# Fitting a minibinder to a STAS/SEC14 domain

The target is a STAS/SEC14 domain-containing protein from Flavobacteriaceae. Its site combines helical residues, including Ile76, Leu77 and the stretch from Arg100 to Phe111, with loop residues such as Phe39, Ile74 and Asn75.

Target sequence: MRLTESQLKSKILKTYNLKNGIAHFFENFVVIETSEGVFSDFENSKDLISLIDLHFGTQKPFGIISNRVNSYSINILDSEKFKQRFPNAKAKAVVAYSNRTTDISKLESYFCHIKRKDFTCLLESEKWMRKELNNSNVTI

The starting design, a 91-residue minibinder, meets this site with its first two helices.

Starting sequence: NDEDEEDIKELMKILVRIAREFEDFMEGILEYLGAQELFRWVPRKLNRVLIRTFRDLLKADPEDRDEVIEDLLEDLVEISEEVVEKIKEEN

The predicted pose of the binder on its target:
């Protein structure tokens, strides 16, 4: 289910249409829907990286929801670059809609440096994300 | 089991480090040769090979893991040969 087809549509603060997909920003997390057939890496994610920096900087805790409504690939060699760029990323949710996509996400989890959880439901991923980030924000 | 998965995770970290060195080496050669259009092809092919290798490691018995690593090394040679062929097509 796309974010804009869900009850979460009314909670979106800003939507960006990027070359490689769509990014929907919330107060402290971003929902990313990558385009079909993309090979995502650090270099071709620079527009998304700039937007994340604009919205959250490098100090504010934030989360990422990867809503995998399309088939695409991630360069697993770039995980360290993303970690170094955003030390303030605190949680990642992956919403997968097939067994094949779920198996690929398990392999990716071996290279993920932040708290990560897989879902089959977008709404459940958003509830989990808000809970995880609320705990982080309480320490202010 | 948890200990075997931890051993596989450590092996995967080593293989990622080796793959990064291979990628850097190939990109350096491509830059020297002025074949920057291949910068995207090498990482894409290498990622595909790594994903297959990691799946094979997760399925293999511990005594068979050396064969999986040998297959990875053969795949890296093939990537190098394909790069040479692509450069020849430019000329």
């Amino acid at each position: 289910m796309r974010l804009t087809e869900s009850q979460l549509k009314s909670k979106i603060l800003k939507t960006y249409n990027l070359k490689n997909g769509i990014a929907h920003f919330f107060e402290n997390f971003v929902v990313i829907e990558t385009s079909e057939g993309v090979f995502s890496d650090f270099e071709n994610s620079k527009d998304l990286i700039s937007l994340i920096d604009l919205h959250f900087g490098t100090q504010k805790p934030f989360g990422i929801i990867s809503n995998r409504v399309n088939s695409y690939s991630i360069n697993i060699l770039d995980s360290e670059k993303f970690k170094q760029r955003f030390p303030n990323a605190k949680a990642k949710a992956v919403v997968a809609y097939s067994n094949r996509t779920t198996d690929i996400s398990k392999l990716e989890s071996y290279f993920c440096h932040i708290k990560r959880k897989d879902f089959t439901c977008l709404l459940e991923s958003e509830k989990w994300m808000r809970k995880e980030l609320n705990n982080s924000n309480v320490t202010i | 089991n948890d200990e075997d998965e931890e051993d596989i995770k450590e092996l995967m970290k080593i293989l990622v480090r080796i793959a990064r060195e291979f990628e850097d080496f190939m990109e350096g050669i491509l830059e020297y040769l002025g074949a920057q259009e291949l910068f995207r092809w090498v990482p894409r092919k290498l990622n595909r090979v790594l994903i297959r290798t990691f799946r094979d490691l997760l399925k293999a018995d511990p005594e068979d893991r050396d064969e999986v690593i040998e297959d990875l090394l053969e795949d890296l040679v093939e990537i190098s040969e394909e790069v040479v062929e692509k450069i020849k097509e430019e000329n």

All structures and binding outcomes here are computed rather than measured. Each trial alters the running best and is compared with it.

## 1. What do R20S and R44Q do together?

Binder Arg20, in helix 1, packs on target Leu77 and hydrogen-bonds to its backbone. Binder Arg44, in helix 2, rests on target Phe39. The pair is predicted to be harmless but no improvement, so the starting design stays. Ser20 only grazes Leu77, while Gln44 still reaches Phe39, suggesting that neither arginine is essential here.

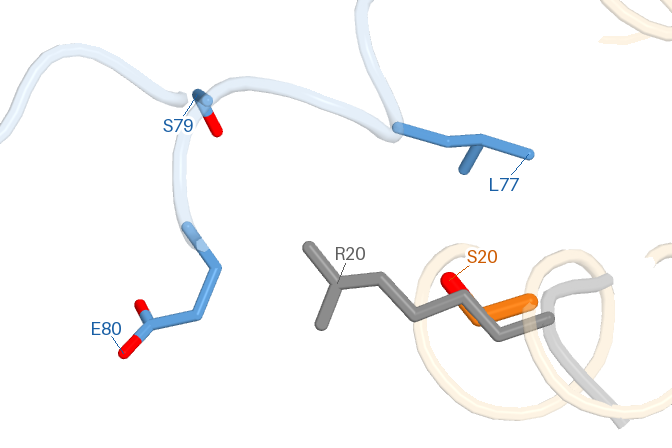
R20S near target Leu77, Ser79 and Glu80, with the old side chain gray, the new one orange and target residues blue. These views use one predicted model apiece and draw its polar contacts as dashes; the text follows the consensus of the predictions, so the two can differ.

## 2. How does N47D fare?

Binder Asn47, in helix 2, packs on target Phe39 and hydrogen-bonds to the backbone of Ile74 and Ile76. Predicted affinity is about the same, and the change is not kept. The binder shifts, and Asp47 forms a salt bridge with target Arg100, which may offset the lost hydrogen bonds.

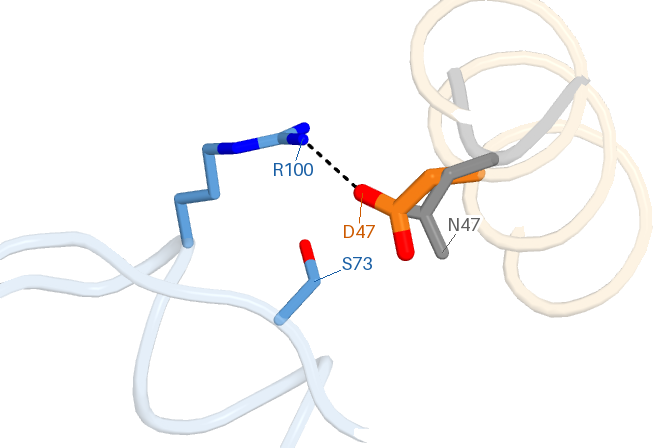
N47D with target Ser73 and Arg100, the old binder laid onto the new pose.

## 3. What about N47K?

Lysine now replaces the same asparagine, which contacts target Phe39, Ile74 and Ile76. Predicted affinity decreases sharply, and no reliable binding arrangement emerges. A long, positive side chain probably can neither reproduce asparagine's backbone bonds nor pair with target Arg100 as aspartate does.

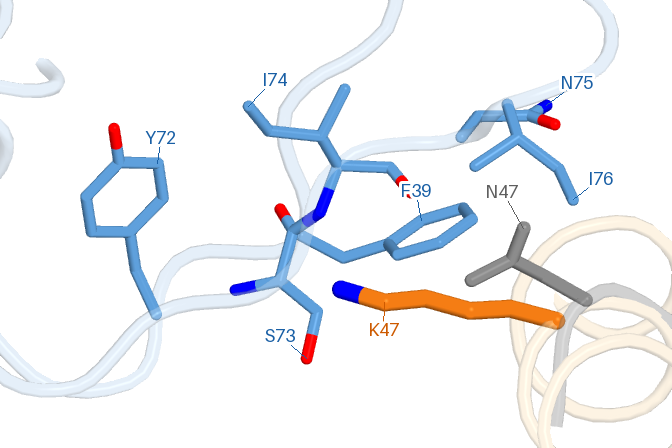
N47K laid onto the earlier design's pose, with target Phe39 and Tyr72 through Ile76.

## 4. What follows from R20A?

Alanine replaces binder Arg20, which packs on and hydrogen-bonds to target Leu77. The change is predicted to strengthen binding greatly, and this becomes the running best. Ala20 hardly reaches Leu77, but binder Met12, Lys13 and Asn47 gain contacts with target Leu107, Phe111 and Asn75, respectively. A small side chain may let the helix settle differently, and alanine favors helices more than the serine tried earlier.

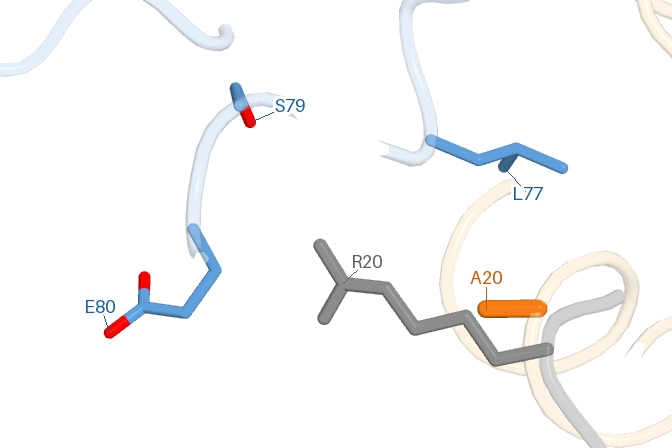
R20A beside target Leu77, Ser79 and Glu80.

## 5. How do K9E and P43E affect the interface?

Binder Lys9, in helix 1, lies against target Tyr110, and binder Pro43, in helix 2, against target Phe39. The predicted effect is strongly negative. Glu9 still meets Tyr110, but Glu43 sits near target Asp41, and the binder shifts, losing the three contacts just gained. Repulsion between the acids may contribute, though either change could be responsible.

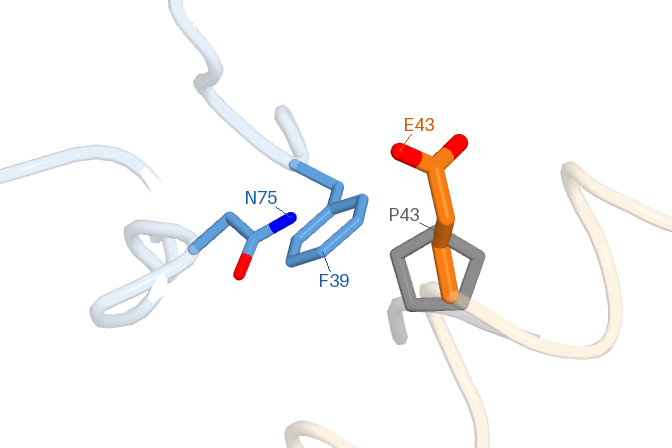
P43E near target Phe39 and Asn75.

## 6. What does K9Q do alone?

This change removes the positive charge of binder Lys9, which packs on target Tyr110. Predicted affinity is much lower. Gln9 still touches Tyr110, so the contacts do not explain the drop.

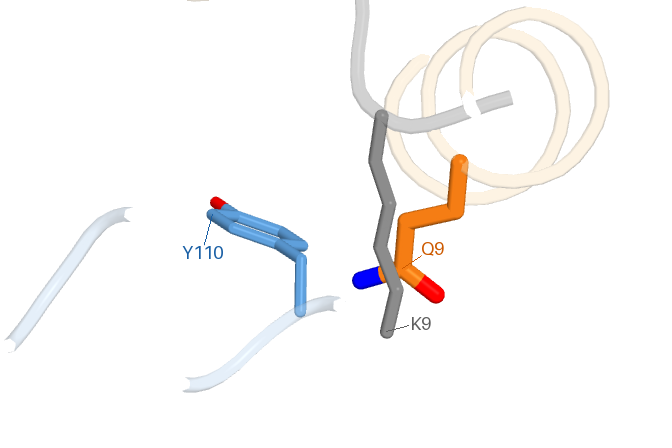
K9Q beside target Tyr110.

## 7. What comes of R44A with R55Y?

Binder Arg44 rests on target Phe39, while binder Arg55, further along helix 2, packs on target Asp103 and forms a salt bridge with it. The pair is predicted to be very harmful. Ala44 still touches Phe39. Tyr55 stays against Asp103 but trades the salt bridge for a hydrogen bond to the backbone of target Arg100. The ring may fit poorly, or alanine may cover too little of Phe39.

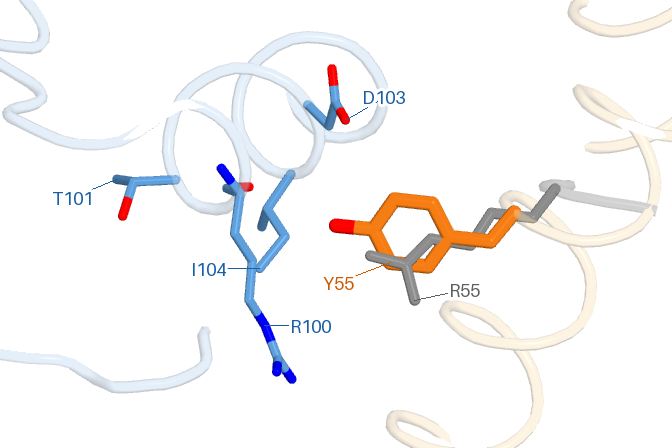
R55Y with target Arg100, Thr101, Asp103 and Ile104.

## 8. How does V16I with R44P turn out?

Binder Val16, in helix 1, contacts target Phe111, and binder Arg44 contacts target Phe39. Together the changes are predicted to weaken binding considerably. Ile16 additionally reaches target Ile76 and Leu77, and Pro44 keeps Phe39, but binder Met12 and Lys13 lose target Leu107 and Phe111. Extra bulk could displace helix 1, or proline could distort helix 2.

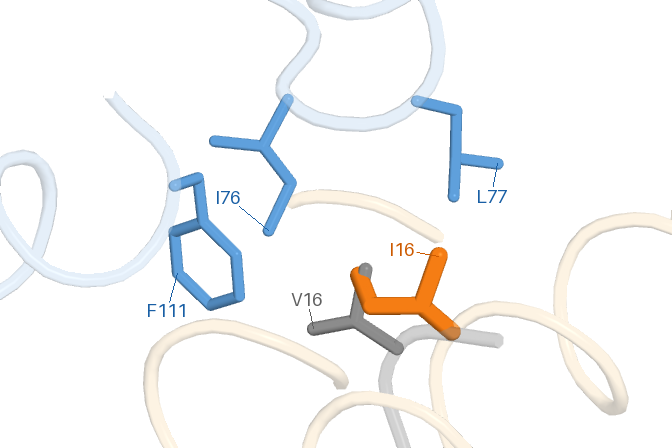
V16I among target Ile76, Leu77 and Phe111.

## 9. What is the effect of I51M?

Binder Ile51, in helix 2, packs on target Ile104. With methionine there, predicted affinity decreases. Met51 meets target Leu107 instead, while binder Met12 moves from Leu107 to Tyr110 and Phe111. The longer side chain may compete for space that Met12 occupied.

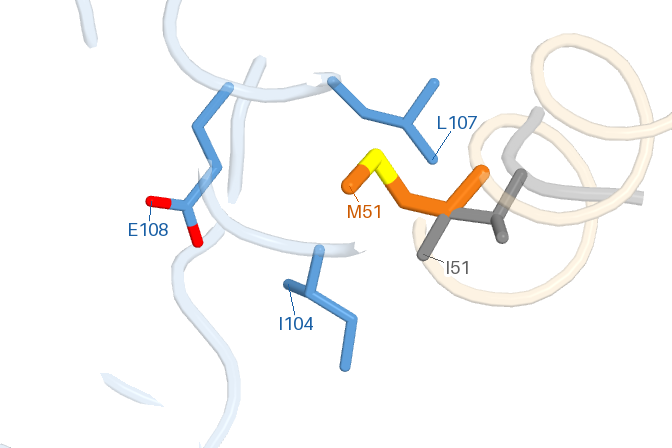
I51M with target Ile104, Leu107 and Glu108.

## 10. What happens with F54I?

The ring of binder Phe54, in helix 2, lies across target Lys106, Leu107 and Tyr110. The change is predicted to be highly harmful. Ile54 gives up all three for target Phe111. Although still hydrophobic, a smaller, branched side chain probably cannot span the same surface.

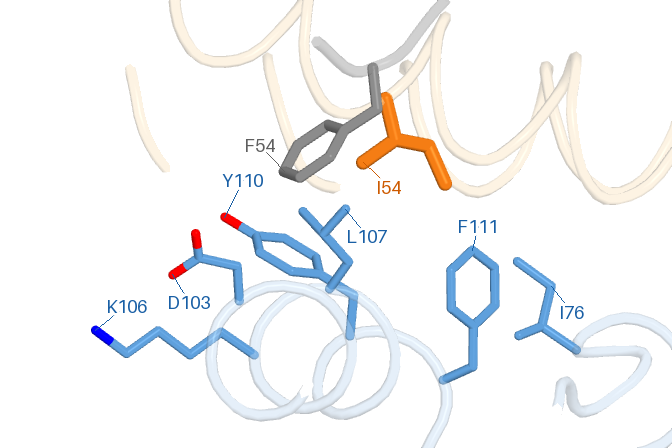
F54I with target Lys106, Leu107, Tyr110 and Phe111.

## 11. Where do K13E and L50G lead?

Binder Lys13, in helix 1, packs on target Phe111, and binder Leu50, in helix 2, on target Ile76. Predicted affinity is far lower, and the model cannot place the binder with confidence. Glycine removes a hydrophobic side chain and may loosen the helix, but the charge reversal at position 13 could also matter.

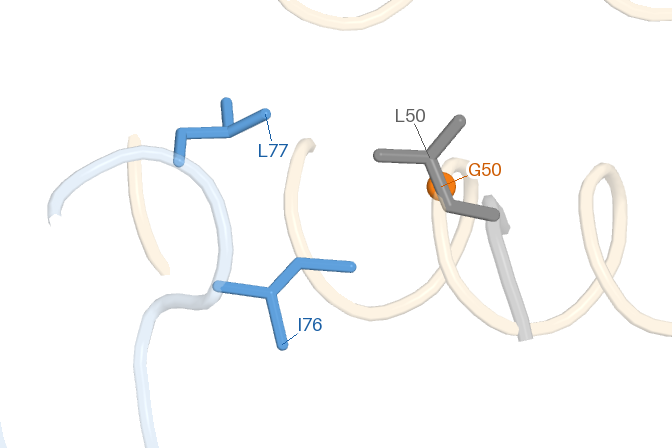
L50G beside target Ile76 and Leu77.

## 12. How do K9L and V16M perform?

Binder Lys9 and Val16 touch target Tyr110 and Phe111, respectively. The predicted effect is markedly negative. Leu9 keeps Tyr110, and Met16 spreads across target Ile76, Leu77, Leu107 and Phe111, but binder Phe54 loses Tyr110. Crowding is plausible, although replacing Lys9 is already costly by itself in trial 6.

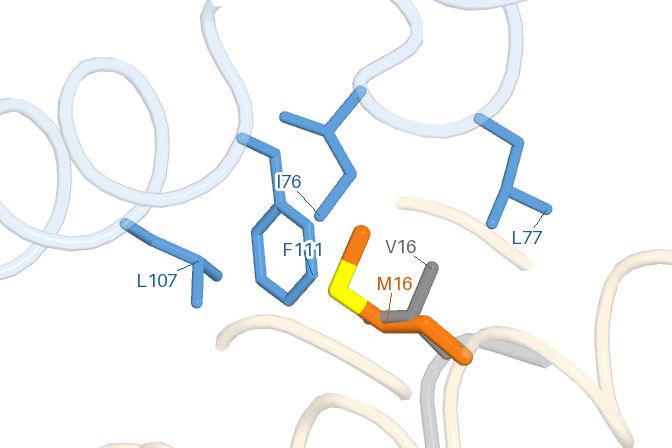
V16M among target Ile76, Leu77, Leu107 and Phe111.

## 13. What does V16W do on its own?

Tryptophan replaces binder Val16, which sits against target Phe111. This is predicted to weaken binding substantially. Trp16 contacts target Ile76, Leu77 and Phe111 and hydrogen-bonds to the Ile76 backbone, yet the binder shifts and its Phe54 loses target Lys106 and Tyr110. Bulk here seems to gain local contacts at the expense of the wider fit.

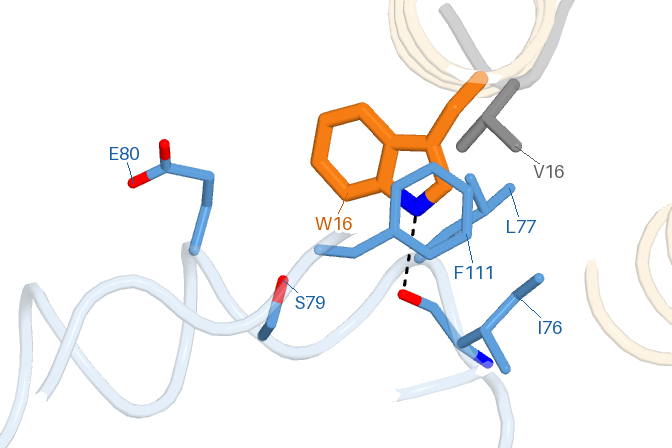
V16W with target Ile76, Leu77 and Phe111.

## 14. What results from L46V and R55L?

Binder Leu46, in helix 2, only brushes target Leu77, while binder Arg55 packs on and forms a salt bridge with target Asp103. The pair is predicted to be helpful and joins R20A in the running best. Val46 has no consistent target contact, and Leu55 rests on Asp103 without a salt bridge. Binder Ala20 now packs on target Leu77, and binder Arg44 and Asn47 gain hydrogen bonds to the backbone of target Gly37 and Ile74. Better seating may explain the gain, but neither change can be credited alone.

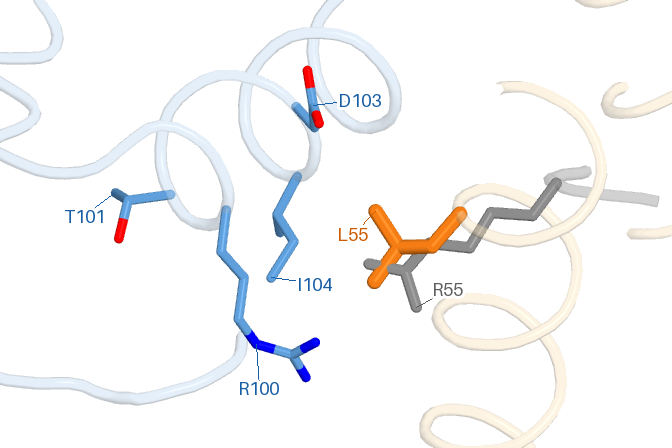
R55L with target Arg100, Thr101, Asp103 and Ile104.

## 15. What does F54M bring?

Binder Phe54 still covers target Lys106, Leu107 and Tyr110. Predicted affinity decreases steeply with methionine. Met54 keeps Leu107 and reaches target Phe111 but loses the other two, and binder Ile51 leaves target Ile104. As with isoleucine, hydrophobicity seems insufficient without the broad, flat ring.

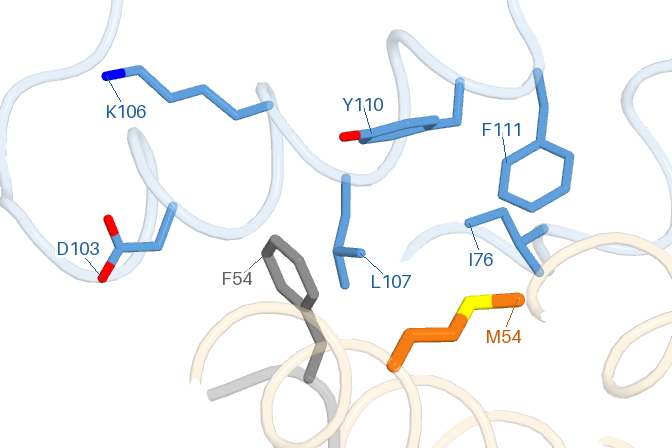
F54M with target Lys106, Leu107, Tyr110 and Phe111.

## 16. How do K9Q and M12L act together?

In helix 1, binder Lys9 packs on target Tyr110 and binder Met12 on target Leu107. The predicted effect is strongly negative. Gln9 retains Tyr110, while Leu12 trades Leu107 for Tyr110 and Phe111. Leucine may lack methionine's reach, but K9Q alone could account for the result, as trial 6 suggests.

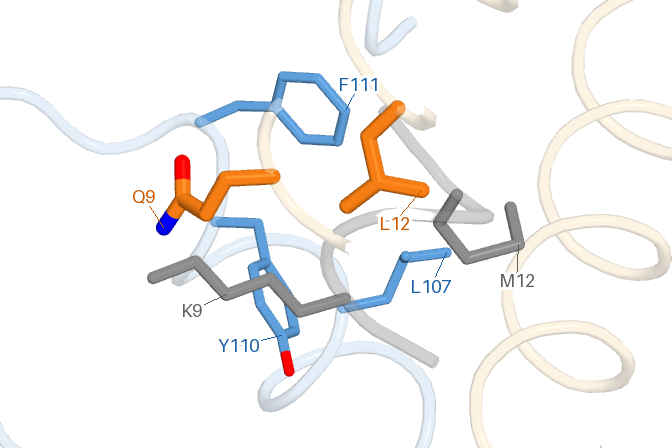
M12L and K9Q with target Leu107, Tyr110 and Phe111.

## What does this target want from a binder?

The best design overall comes from trial 14 and carries R20A, L46V and R55L. Its modelled interface is confident, and its predicted affinity is much higher than the starting design's.

Final sequence: NDEDEEDIKELMKILVRIAAEFEDFMEGILEYLGAQELFRWVPRKVNRVLIRTFLDLLKADPEDRDEVIEDLLEDLVEISEEVVEKIKEEN

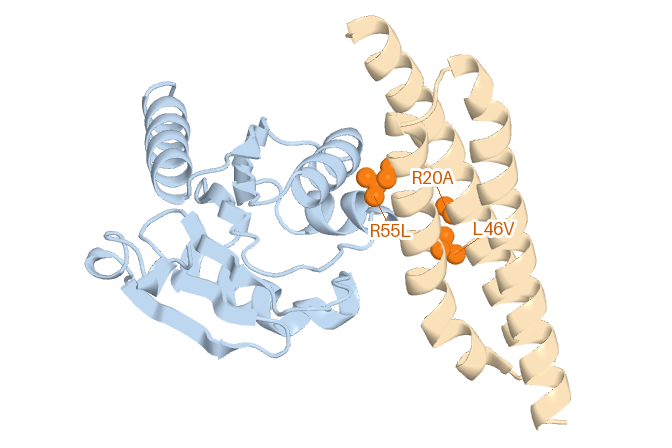
The final complex, with the target pale blue, the binder pale orange and side chains that differ from the start as orange spheres.

On binder helix 1, the predictions favor lysine at 9 against target Tyr110, compact valine at 16 against Phe111 and small alanine at 20 beside Leu77. Binder Met12 and Lys13 add packing on target Leu107 and Phe111, though neither is tested alone.

On binder helix 2, they favor an aromatic ring at 54 across target Lys106, Leu107 and Tyr110, and isoleucine at 51 on Ile104. Position 47 suits a short polar side chain, with asparagine bonding to the target backbone at Ile74 and Ile76. Binder Pro43 and Arg44 cover target Phe39. Leucine at 55, paired with valine at 46, is favored even without the salt bridge to target Asp103.

The predictions argue against lysine at binder position 47, replacing Lys9 or Phe54, and added bulk at 16. More tentatively, they disfavor an acid near target Asp41 and helix-disrupting residues at binder positions 44 or 50. They favor side chains that let both helices sit well together over those that merely add local contacts.